Mutational analysis of an antibody Fv designed against an acyl carrier protein

The starting design is an antibody Fv, a pair of heavy and light variable domains, modelled against an acidic surface of an acyl carrier protein from Actinomycetes.

Target sequence: MRATTSSRLTRTVSTRPETEEYPVTQDAAQGVSQLHTAVRSIVAEELEIEPEELTENANFEEEYEADSLSLLAIVARFEHELSVVIPSDRVGEMVNLDMVLKLVSENSGAGSDV

Starting design: VH: EVQLVQSGAEVKKPGASVKVSCKASGYDFIEARMYWVRQAPGQGLEWIGEIAPWNGNTNFNEKFKSRATLTVDTSTSTAYLELSSLRSEDTAVYYCARPFKMSYWGQGTLVTVSS VL: DIQMTQSPSSLSASVGDRVTITCKASQNVNRKVAWFQQKPGKAPKGLIYSASRLQSGVPSRFSGSGSGTDFTLTISSLQPEDFATYYCQQSFSLPWTFGQGTKVEIK

The predicted pose of the binder on its target:
């Protein structure tokens, strides 16, 4: 690869601007994808399963032997790592990944908590 | 197959820095944390810290927090550990490992710190 | 930090022996304990997670038990390939910590 400083400009130079060039939903979808990836990782780690084993509708207690301490650990990590606070009276709704993703979405409010 | 391939052995003088790489393949790099663990010769295992590739967030064993830096390059699926202000007691094999269960480990990188 | 203390630090055993290694946590770690096997010159290999759950591909002669602070790894009938160093590790509270290791040697 010839390293003439000017030839780097040949990659069409179209740097991807910070502003969105994709469909209007792409930055939001990317942010949602990163959030969901983090949720899946935290949940899988606290349930002590591989991320690939975690399916949306599997009941945590029945399929993964979850207990209340695991759920509390998940909630604490959502707060510290994701800045998502699950109301304590709604932790009982965290019965599968689908419900967790819904609760996280309801309480993540992009920009609402700074 | 999940693979973690680390950079080669390093010899450093006290006070220097070392940067160890860990290239991941066989899974979506952004989906799992990367842990770093070390083992001094004839000694046990010591967790250094971890990094989340999806946002770059880190947690450290306090022992290393002032000297260790963890980074990732998601375009190359590579994690990095940099340890500064090296001392002879930092001589160890350094491992990257993927959670959960820490069932996927790199081959290890020997870092030798000697004057 | 949670300290994990293994006993014994080393032992000698013959093929076919039942081997028991213990790990004591300095405070409650629930069931968040894993066990690893390491052979010389190799990275550690996971055996047991969540105190008693066997990793995929690990022979059934390995078993784990315990909850809270006291944990045990048992090899019911030691095989030639089991001569290695064994480590426990807690994943209840950061920083993650390992026991000091137990070396299992051939007699």

Numbering runs sequentially along each chain, not by an antibody scheme. Binder residues are labelled heavy or light, and all others belong to the target. Heavy Trp54 rests on a target helix at Thr37, Ala38 and Ser41. Heavy Arg33 forms salt bridges with Glu45 and Glu81, and heavy Arg98 with Glu50 and Glu52. Light Lys32 pairs with Glu46 and Glu48, and light Ser50 hydrogen-bonds to Glu48. Every structure and outcome below comes from prediction, and none is confirmed by experiment.

1. The first mutant combines heavy p.Arg33Thr, p.Phe100Lys and p.Lys101His. Heavy Arg33 bridges target Glu45 and Glu81, while heavy Phe100 and Lys101 only graze the region around target Glu50. It ranks lower than the starting design, and the model cannot place it reliably. Threonine lacks arginine's charge and reach, a plausible cause, though the mutations cannot be separated.

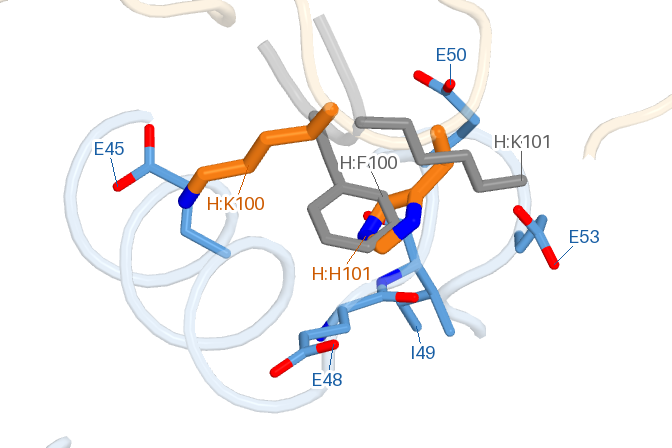
Heavy p.Lys101His and p.Phe100Lys near target Glu45, Glu48, Glu50 and Glu53, with old side chains gray, new ones orange and target residues blue. The close-ups each come from a single predicted structure, whose polar contacts are dashed; a bond that most other predictions lack is treated as absent in the text.

2. Heavy p.Arg33Met alters the same bridging arginine, and heavy p.Asn55Trp replaces a residue with no consistent target partner. Computed binding goes down sharply, and no dependable pose emerges. Methionine is long but uncharged, so it cannot replace the salt bridges. The bulky tryptophan may also interfere.

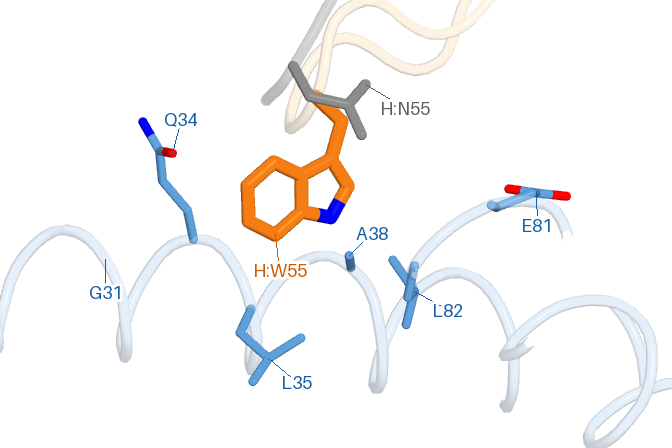
Heavy p.Asn55Trp near target Gln34, Ala38, Glu81 and Leu82.

3. Heavy p.Trp54Thr and p.Phe100Arg accompany light p.Ser50Asn. The tryptophan covers target Thr37, Ala38 and Ser41, the phenylalanine skims Glu45 and Glu50, and the serine hydrogen-bonds to Glu48. The mutant is far inferior by the score, with an uncertain placement. Losing the broad indole ring may cost more than an extra positive charge can recover.

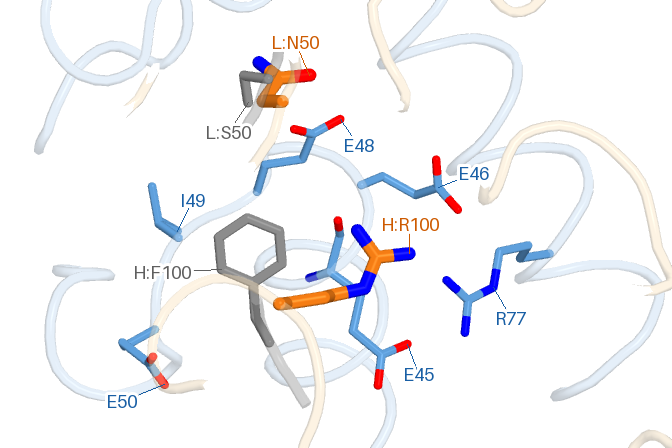
Heavy p.Phe100Arg and light p.Ser50Asn near target Glu45, Glu46, Glu48 and Glu50.

4. This mutant carries heavy p.Ile30Arg and p.Arg98Phe with light p.Arg53Leu. Heavy Arg98 pairs with target Glu50 and Glu52, whereas heavy Ile30 brushes Thr37 and light Arg53 brushes Leu47, Tyr64 and Glu65. Predicted binding is greatly reduced, and the docking is unresolved. Phenylalanine is probably a poor neighbour for carboxylates, which would lose their counter-charge.

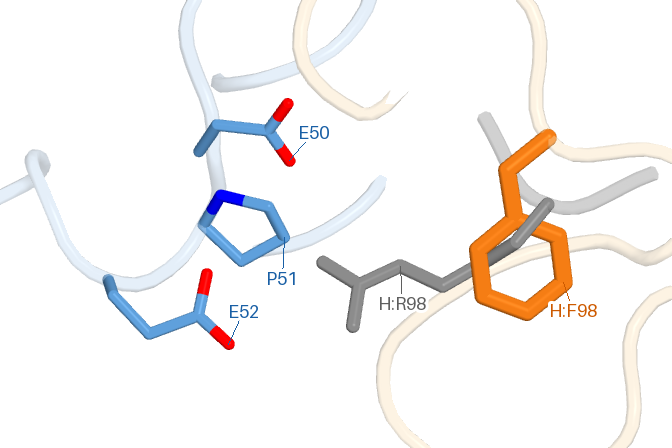
Heavy p.Arg98Phe beside target Glu50, Pro51 and Glu52.

5. Heavy p.Ala32Tyr and light p.Ser93Gly replace small residues, neither in regular contact with the target. The mutant ranks higher and becomes the best design so far. In an adjusted pose, heavy Tyr32 hydrogen-bonds to target Glu50 and Glu52 and lies against Pro51, while heavy Arg98 gives up its bridge to Glu52. Tyrosine suits this spot, offering a ring to the proline and a hydroxyl to the acids. It is the likelier contributor, since light Gly93 finds no partner, but neither mutation is tested alone.

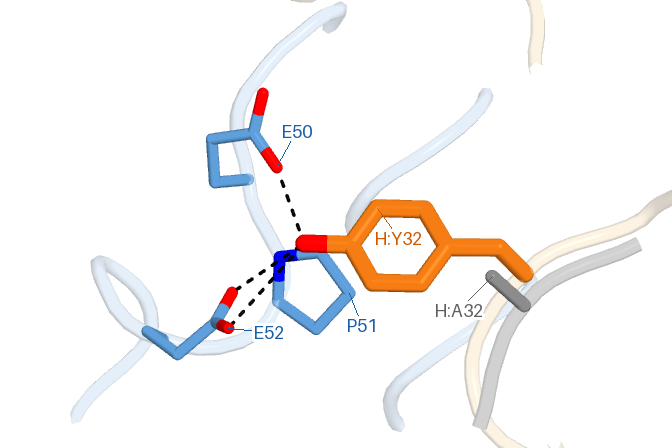
Heavy p.Ala32Tyr with target Glu50, Pro51 and Glu52.

6. Heavy p.Trp54Ala shortens the residue lying on target Thr37, Ala38 and Ser41, and light p.Ser91Asp replaces a hydrogen-bond partner of Glu48. By the model, this mutant is much less likely to bind than the best design so far, and its position is uncertain. Either mutation could be responsible: alanine would leave the helix uncovered, and aspartate would set a negative charge against Glu48.

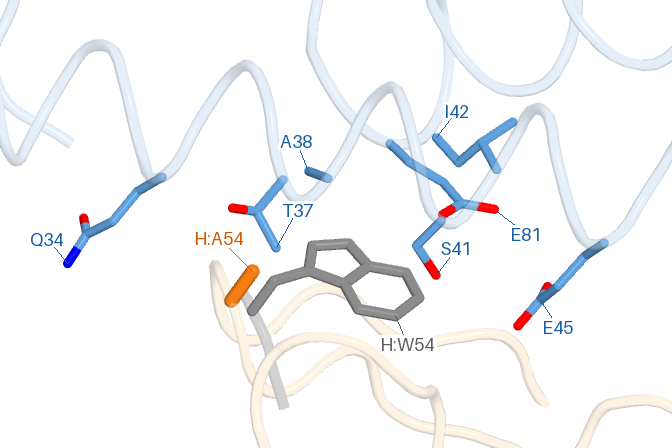
Heavy p.Trp54Ala near target Thr37, Ala38 and Ser41.

7. Heavy p.Phe100Leu is joined by light p.Phe92Leu and p.Leu94Glu. Heavy Phe100 grazes target Glu45 and Glu48, and the light residues have no lasting contacts. Computed binding goes down. Heavy Leu100 settles against target Glu48, Ile49 and Glu50, while the new light residues remain unengaged. The Fv moves, however, breaking hydrogen bonds from the heavy Glu31 backbone to target Ser41 and from heavy Tyr32 to target Glu50. Those losses may outweigh the closer local fit.

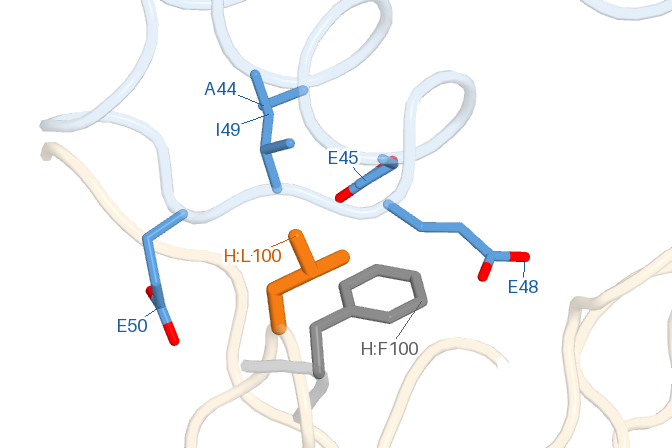
Heavy p.Phe100Leu near target Glu45, Glu48, Ile49 and Glu50.

8. Heavy p.Met34Leu, light p.Ser52Thr and light p.Gln55Glu all affect residues without stable target contacts. The result is superior by the score, and these mutations are carried forward. None of the new side chains engages the target either, so contacts do not explain the gain. An indirect effect on the binding loops is possible.

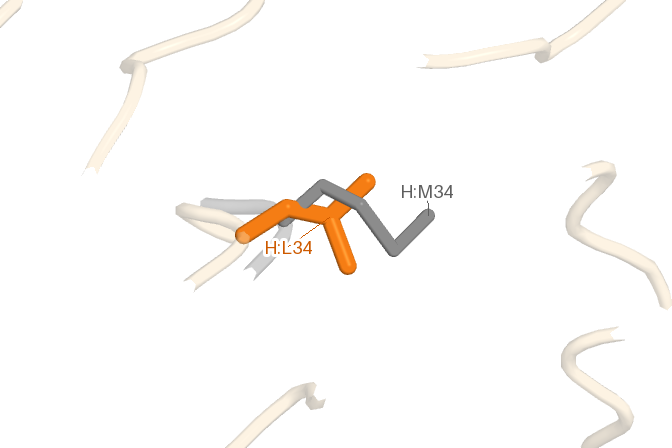
Heavy p.Met34Leu, with no target residue near enough to draw.

9. Heavy p.Tyr32Gly and p.Trp54Tyr change aromatic residues. The tyrosine engages target Glu50, Pro51 and Glu52, while the tryptophan covers Ala38 and Ser41 and bonds through its backbone to Gln34. The mutant ranks far lower. In the altered pose, heavy Gly32 has no partner and heavy Glu50 loses its salt bridge to target Arg77. Heavy Tyr54 still covers the helix and hydrogen-bonds to target Glu81, and heavy Arg98 regains target Glu52. With the helix contact largely preserved, the missing ring at heavy 32 is the stronger suspect.

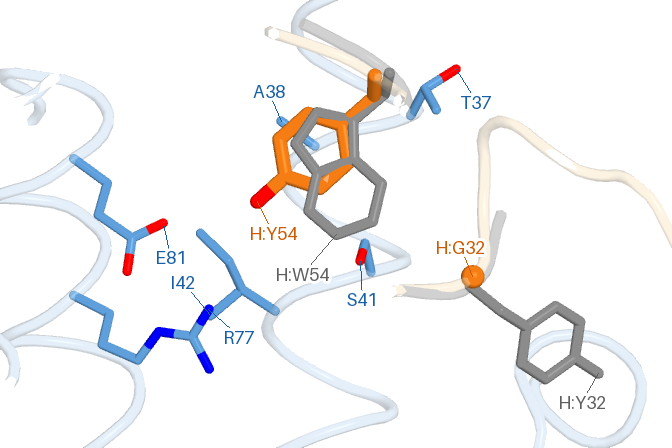
Heavy p.Trp54Tyr and p.Tyr32Gly, with target Thr37, Ala38, Ser41, Arg77 and Glu81.

10. Heavy p.Tyr32Leu, heavy p.Asn59Gln and light p.Leu94Tyr come together. Heavy Tyr32 holds target Glu50, Pro51 and Glu52, while the other residues sit loosely near target Arg77. Predicted binding is strongly reduced. Heavy Leu32 keeps the proline contact but cannot hydrogen-bond, heavy Gln59 just reaches target His80, and light Tyr94 is unengaged. Heavy Arg33 gains a backbone bond to target Glu45, but the links to Arg77 and Gln34 disappear. Nonpolar bulk alone seems insufficient at heavy 32.

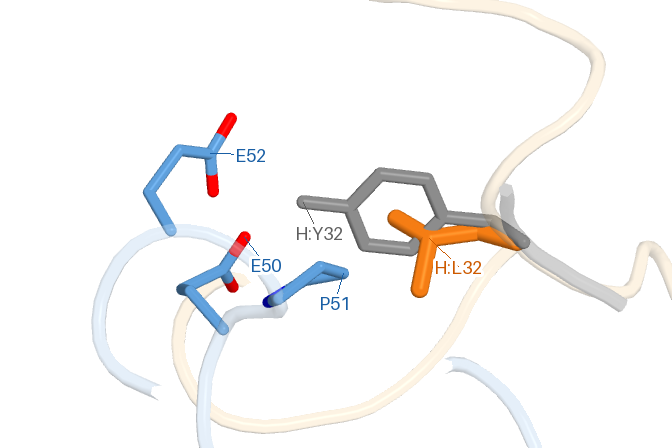
Heavy p.Tyr32Leu beside target Glu50, Pro51 and Glu52.

11. Heavy p.Tyr32Ala and light p.Glu55Gln restore starting residues, alongside light p.Asn30Tyr. The heavy tyrosine engages target Glu50 to Glu52, light Asn30 bonds to Asp67 and touches Leu69, and light Glu55 has no partner. The mutant is markedly inferior by the score. None of the replacements holds the target, and the Fv repositions, with new contacts from heavy Met102 to target Glu50 and light Lys32 to Glu48. The result again suggests that heavy Tyr32 matters, though the light mutations may share the cost.

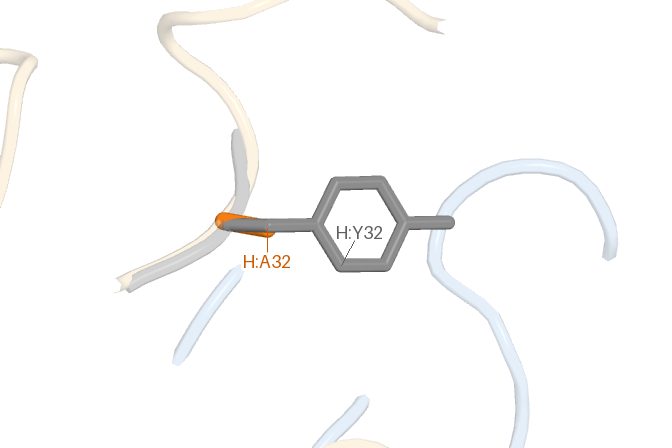
Heavy p.Tyr32Ala, with no target residue within drawing range.

12. Heavy p.Glu50Ser, p.Trp54Met and p.Arg98Gly alter separate parts of the interface. Heavy Glu50 pairs with target Arg77 while lying near the like-charged Glu81, heavy Trp54 covers the helix, and heavy Arg98 pairs with target Glu50. Computed binding goes down steeply, leaving no trustworthy pose. Any relief of repulsion from Glu81 is presumably outweighed by losing the salt bridges and the ring.

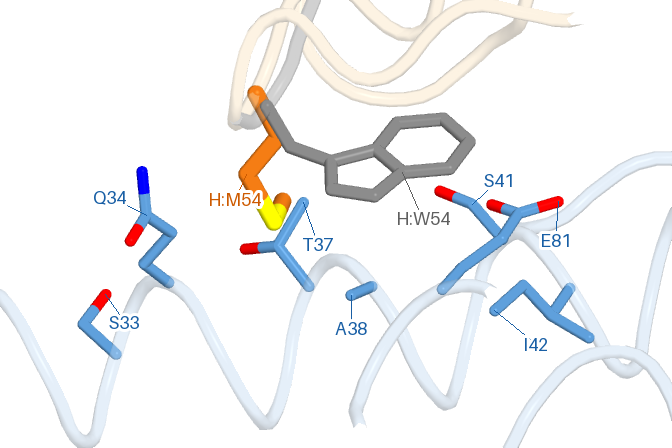
Heavy p.Trp54Met near target Gln34, Thr37, Ala38 and Ser41.

13. Light p.Arg31Ile and p.Lys32Asp replace adjacent basic residues. The arginine skims target Glu48, Glu65 and Asp67, and the lysine binds the side chain and backbone of Glu46 while lying along Glu48. The model finds this mutant far less likely to bind and cannot settle its position. Turning a positive patch negative opposite so many carboxylates probably replaces attraction with repulsion.

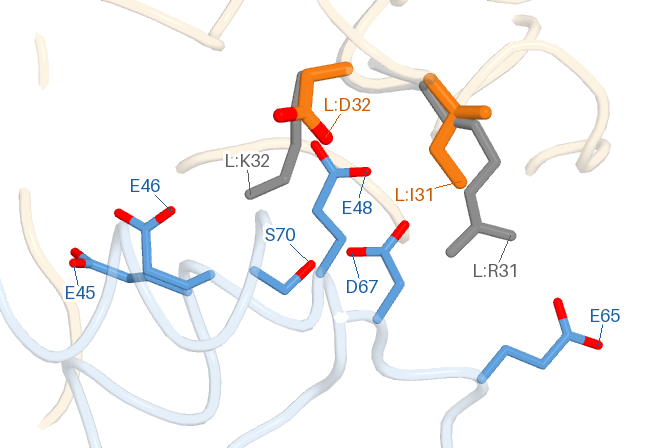
Light p.Lys32Asp and p.Arg31Ile near target Glu46, Glu48, Glu65 and Asp67.

14. This mutant has heavy p.Glu31Arg and p.Arg33Gly with light p.Arg53Ser. Heavy Glu31 pairs with target Arg40, contacts Ser41 and Pro51, and lies near the like-charged Glu52. Heavy Arg33 bridges Glu45 and Glu81, and light Arg53 pairs with Glu65. It ranks much lower, without a credible docking. All the salt bridges these residues make are forfeited, and the new arginine may be repelled by target Arg40.

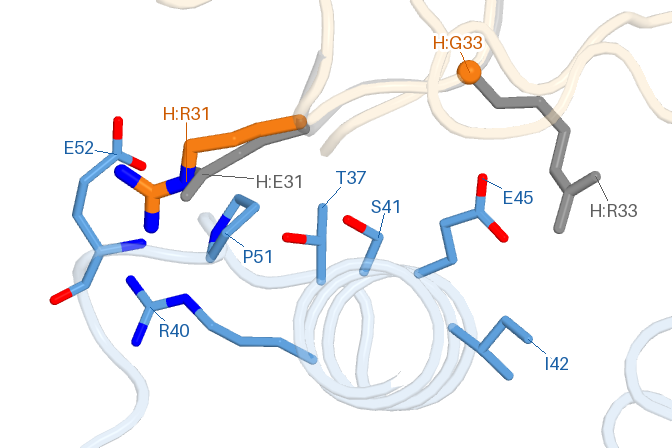
Heavy p.Glu31Arg and p.Arg33Gly near target Arg40, Ser41, Glu45 and Glu52.

15. Heavy p.Glu31Ser accompanies light p.Val33Leu and p.Ser50Leu. Heavy Glu31 sits between target Arg40 and Glu52, light Val33 has no partner, and light Ser50 hydrogen-bonds to Glu48. Predicted binding is improved, making this the best design so far. Heavy Ser31 keeps the backbone bond to target Ser41, shedding both the Arg40 bridge and the unfavourable approach to Glu52. Light Leu50 keeps its backbone bond to Glu48 and now leans against that residue, while light Leu33 stays unengaged. Heavy Phe100 also closes on Glu48, and light Lys32 gains a salt bridge to it and a bond to the Glu45 backbone, though heavy Lys101 leaves target Glu50. A snugger fit around Glu48 and less repulsion may both contribute.

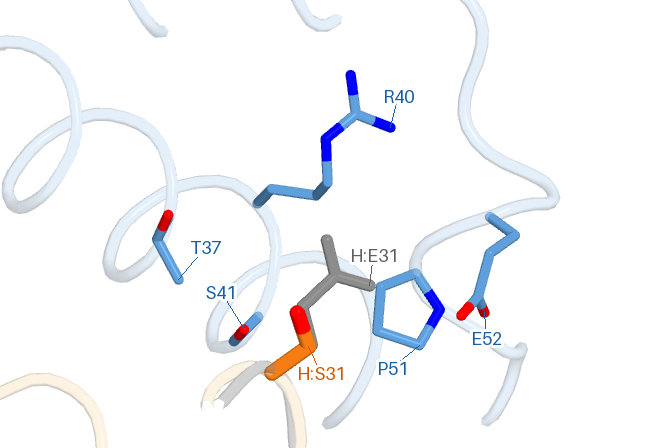
Heavy p.Glu31Ser near target Arg40, Ser41, Pro51 and Glu52.

16. Heavy p.Arg33Tyr and light p.Lys32Asn replace the cations serving target Glu45 and Glu81, and Glu46 and Glu48, respectively. The mutant is far inferior by the score, and no reliable arrangement is found. Both replacements can donate hydrogen bonds, which suggests that polarity cannot stand in for charge at one or both sites.

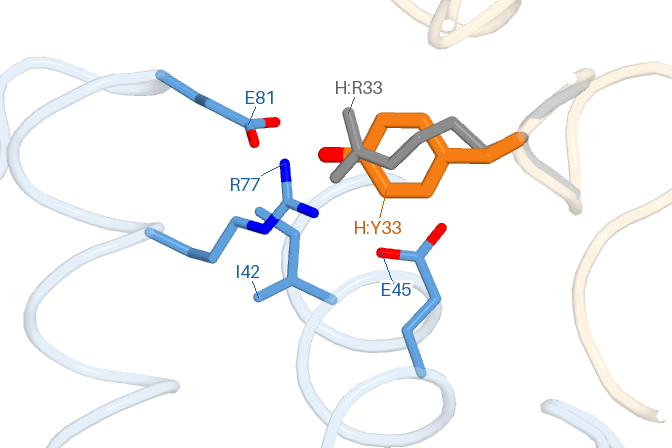
Heavy p.Arg33Tyr near target Ile42, Glu45, Arg77 and Glu81.

The best design overall is mutant 15, which ranks far higher than the start and has a confidently predicted interface. It carries heavy p.Glu31Ser, p.Ala32Tyr and p.Met34Leu, and light p.Val33Leu, p.Ser50Leu, p.Ser52Thr, p.Gln55Glu and p.Ser93Gly.

Final design: VH: EVQLVQSGAEVKKPGASVKVSCKASGYDFISYRLYWVRQAPGQGLEWIGEIAPWNGNTNFNEKFKSRATLTVDTSTSTAYLELSSLRSEDTAVYYCARPFKMSYWGQGTLVTVSS VL: DIQMTQSPSSLSASVGDRVTITCKASQNVNRKLAWFQQKPGKAPKGLIYLATRLESGVPSRFSGSGSGTDFTLTISSLQPEDFATYYCQQSFGLPWTFGQGTKVEIK

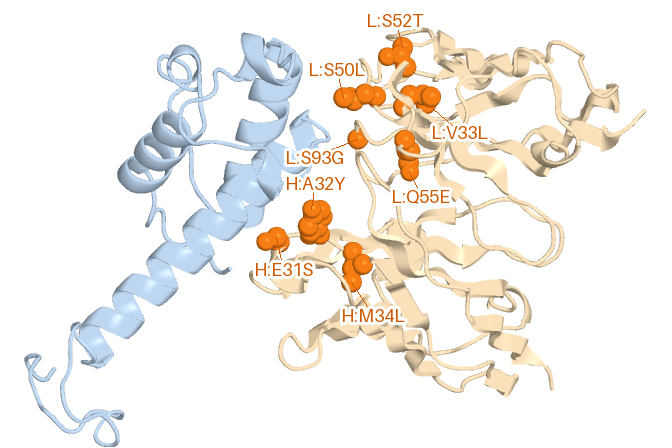
The final complex, with the target pale blue, the binder pale orange and side chains that differ from the start as orange spheres.

Because mutations always come in groups, the preferences at individual positions are inferences. The predictions favour long, positive side chains facing the target's acids: heavy Arg33 for Glu45 and Glu81, light Lys32 for Glu46 and Glu48, and heavy Arg98 for target Glu50. Heavy Lys101 at Glu53 and light Arg31 and Arg53 at Glu65 extend this pattern, while heavy Glu50 answers the basic target Arg77.

They also favour tyrosine at heavy 32, combining a ring for target Pro51 with a hydroxyl for Glu52, and a broad aromatic at heavy 54 over Ala38 and Ser41. Target Glu48 is well accommodated by light Leu50, light Ser91 and heavy Phe100, and a small neutral residue appears to suit heavy 31. The changes to avoid, by these predictions, are neutralising the central cations, placing acids opposite Glu46 and Glu48, and stripping the rings from heavy 32 and 54.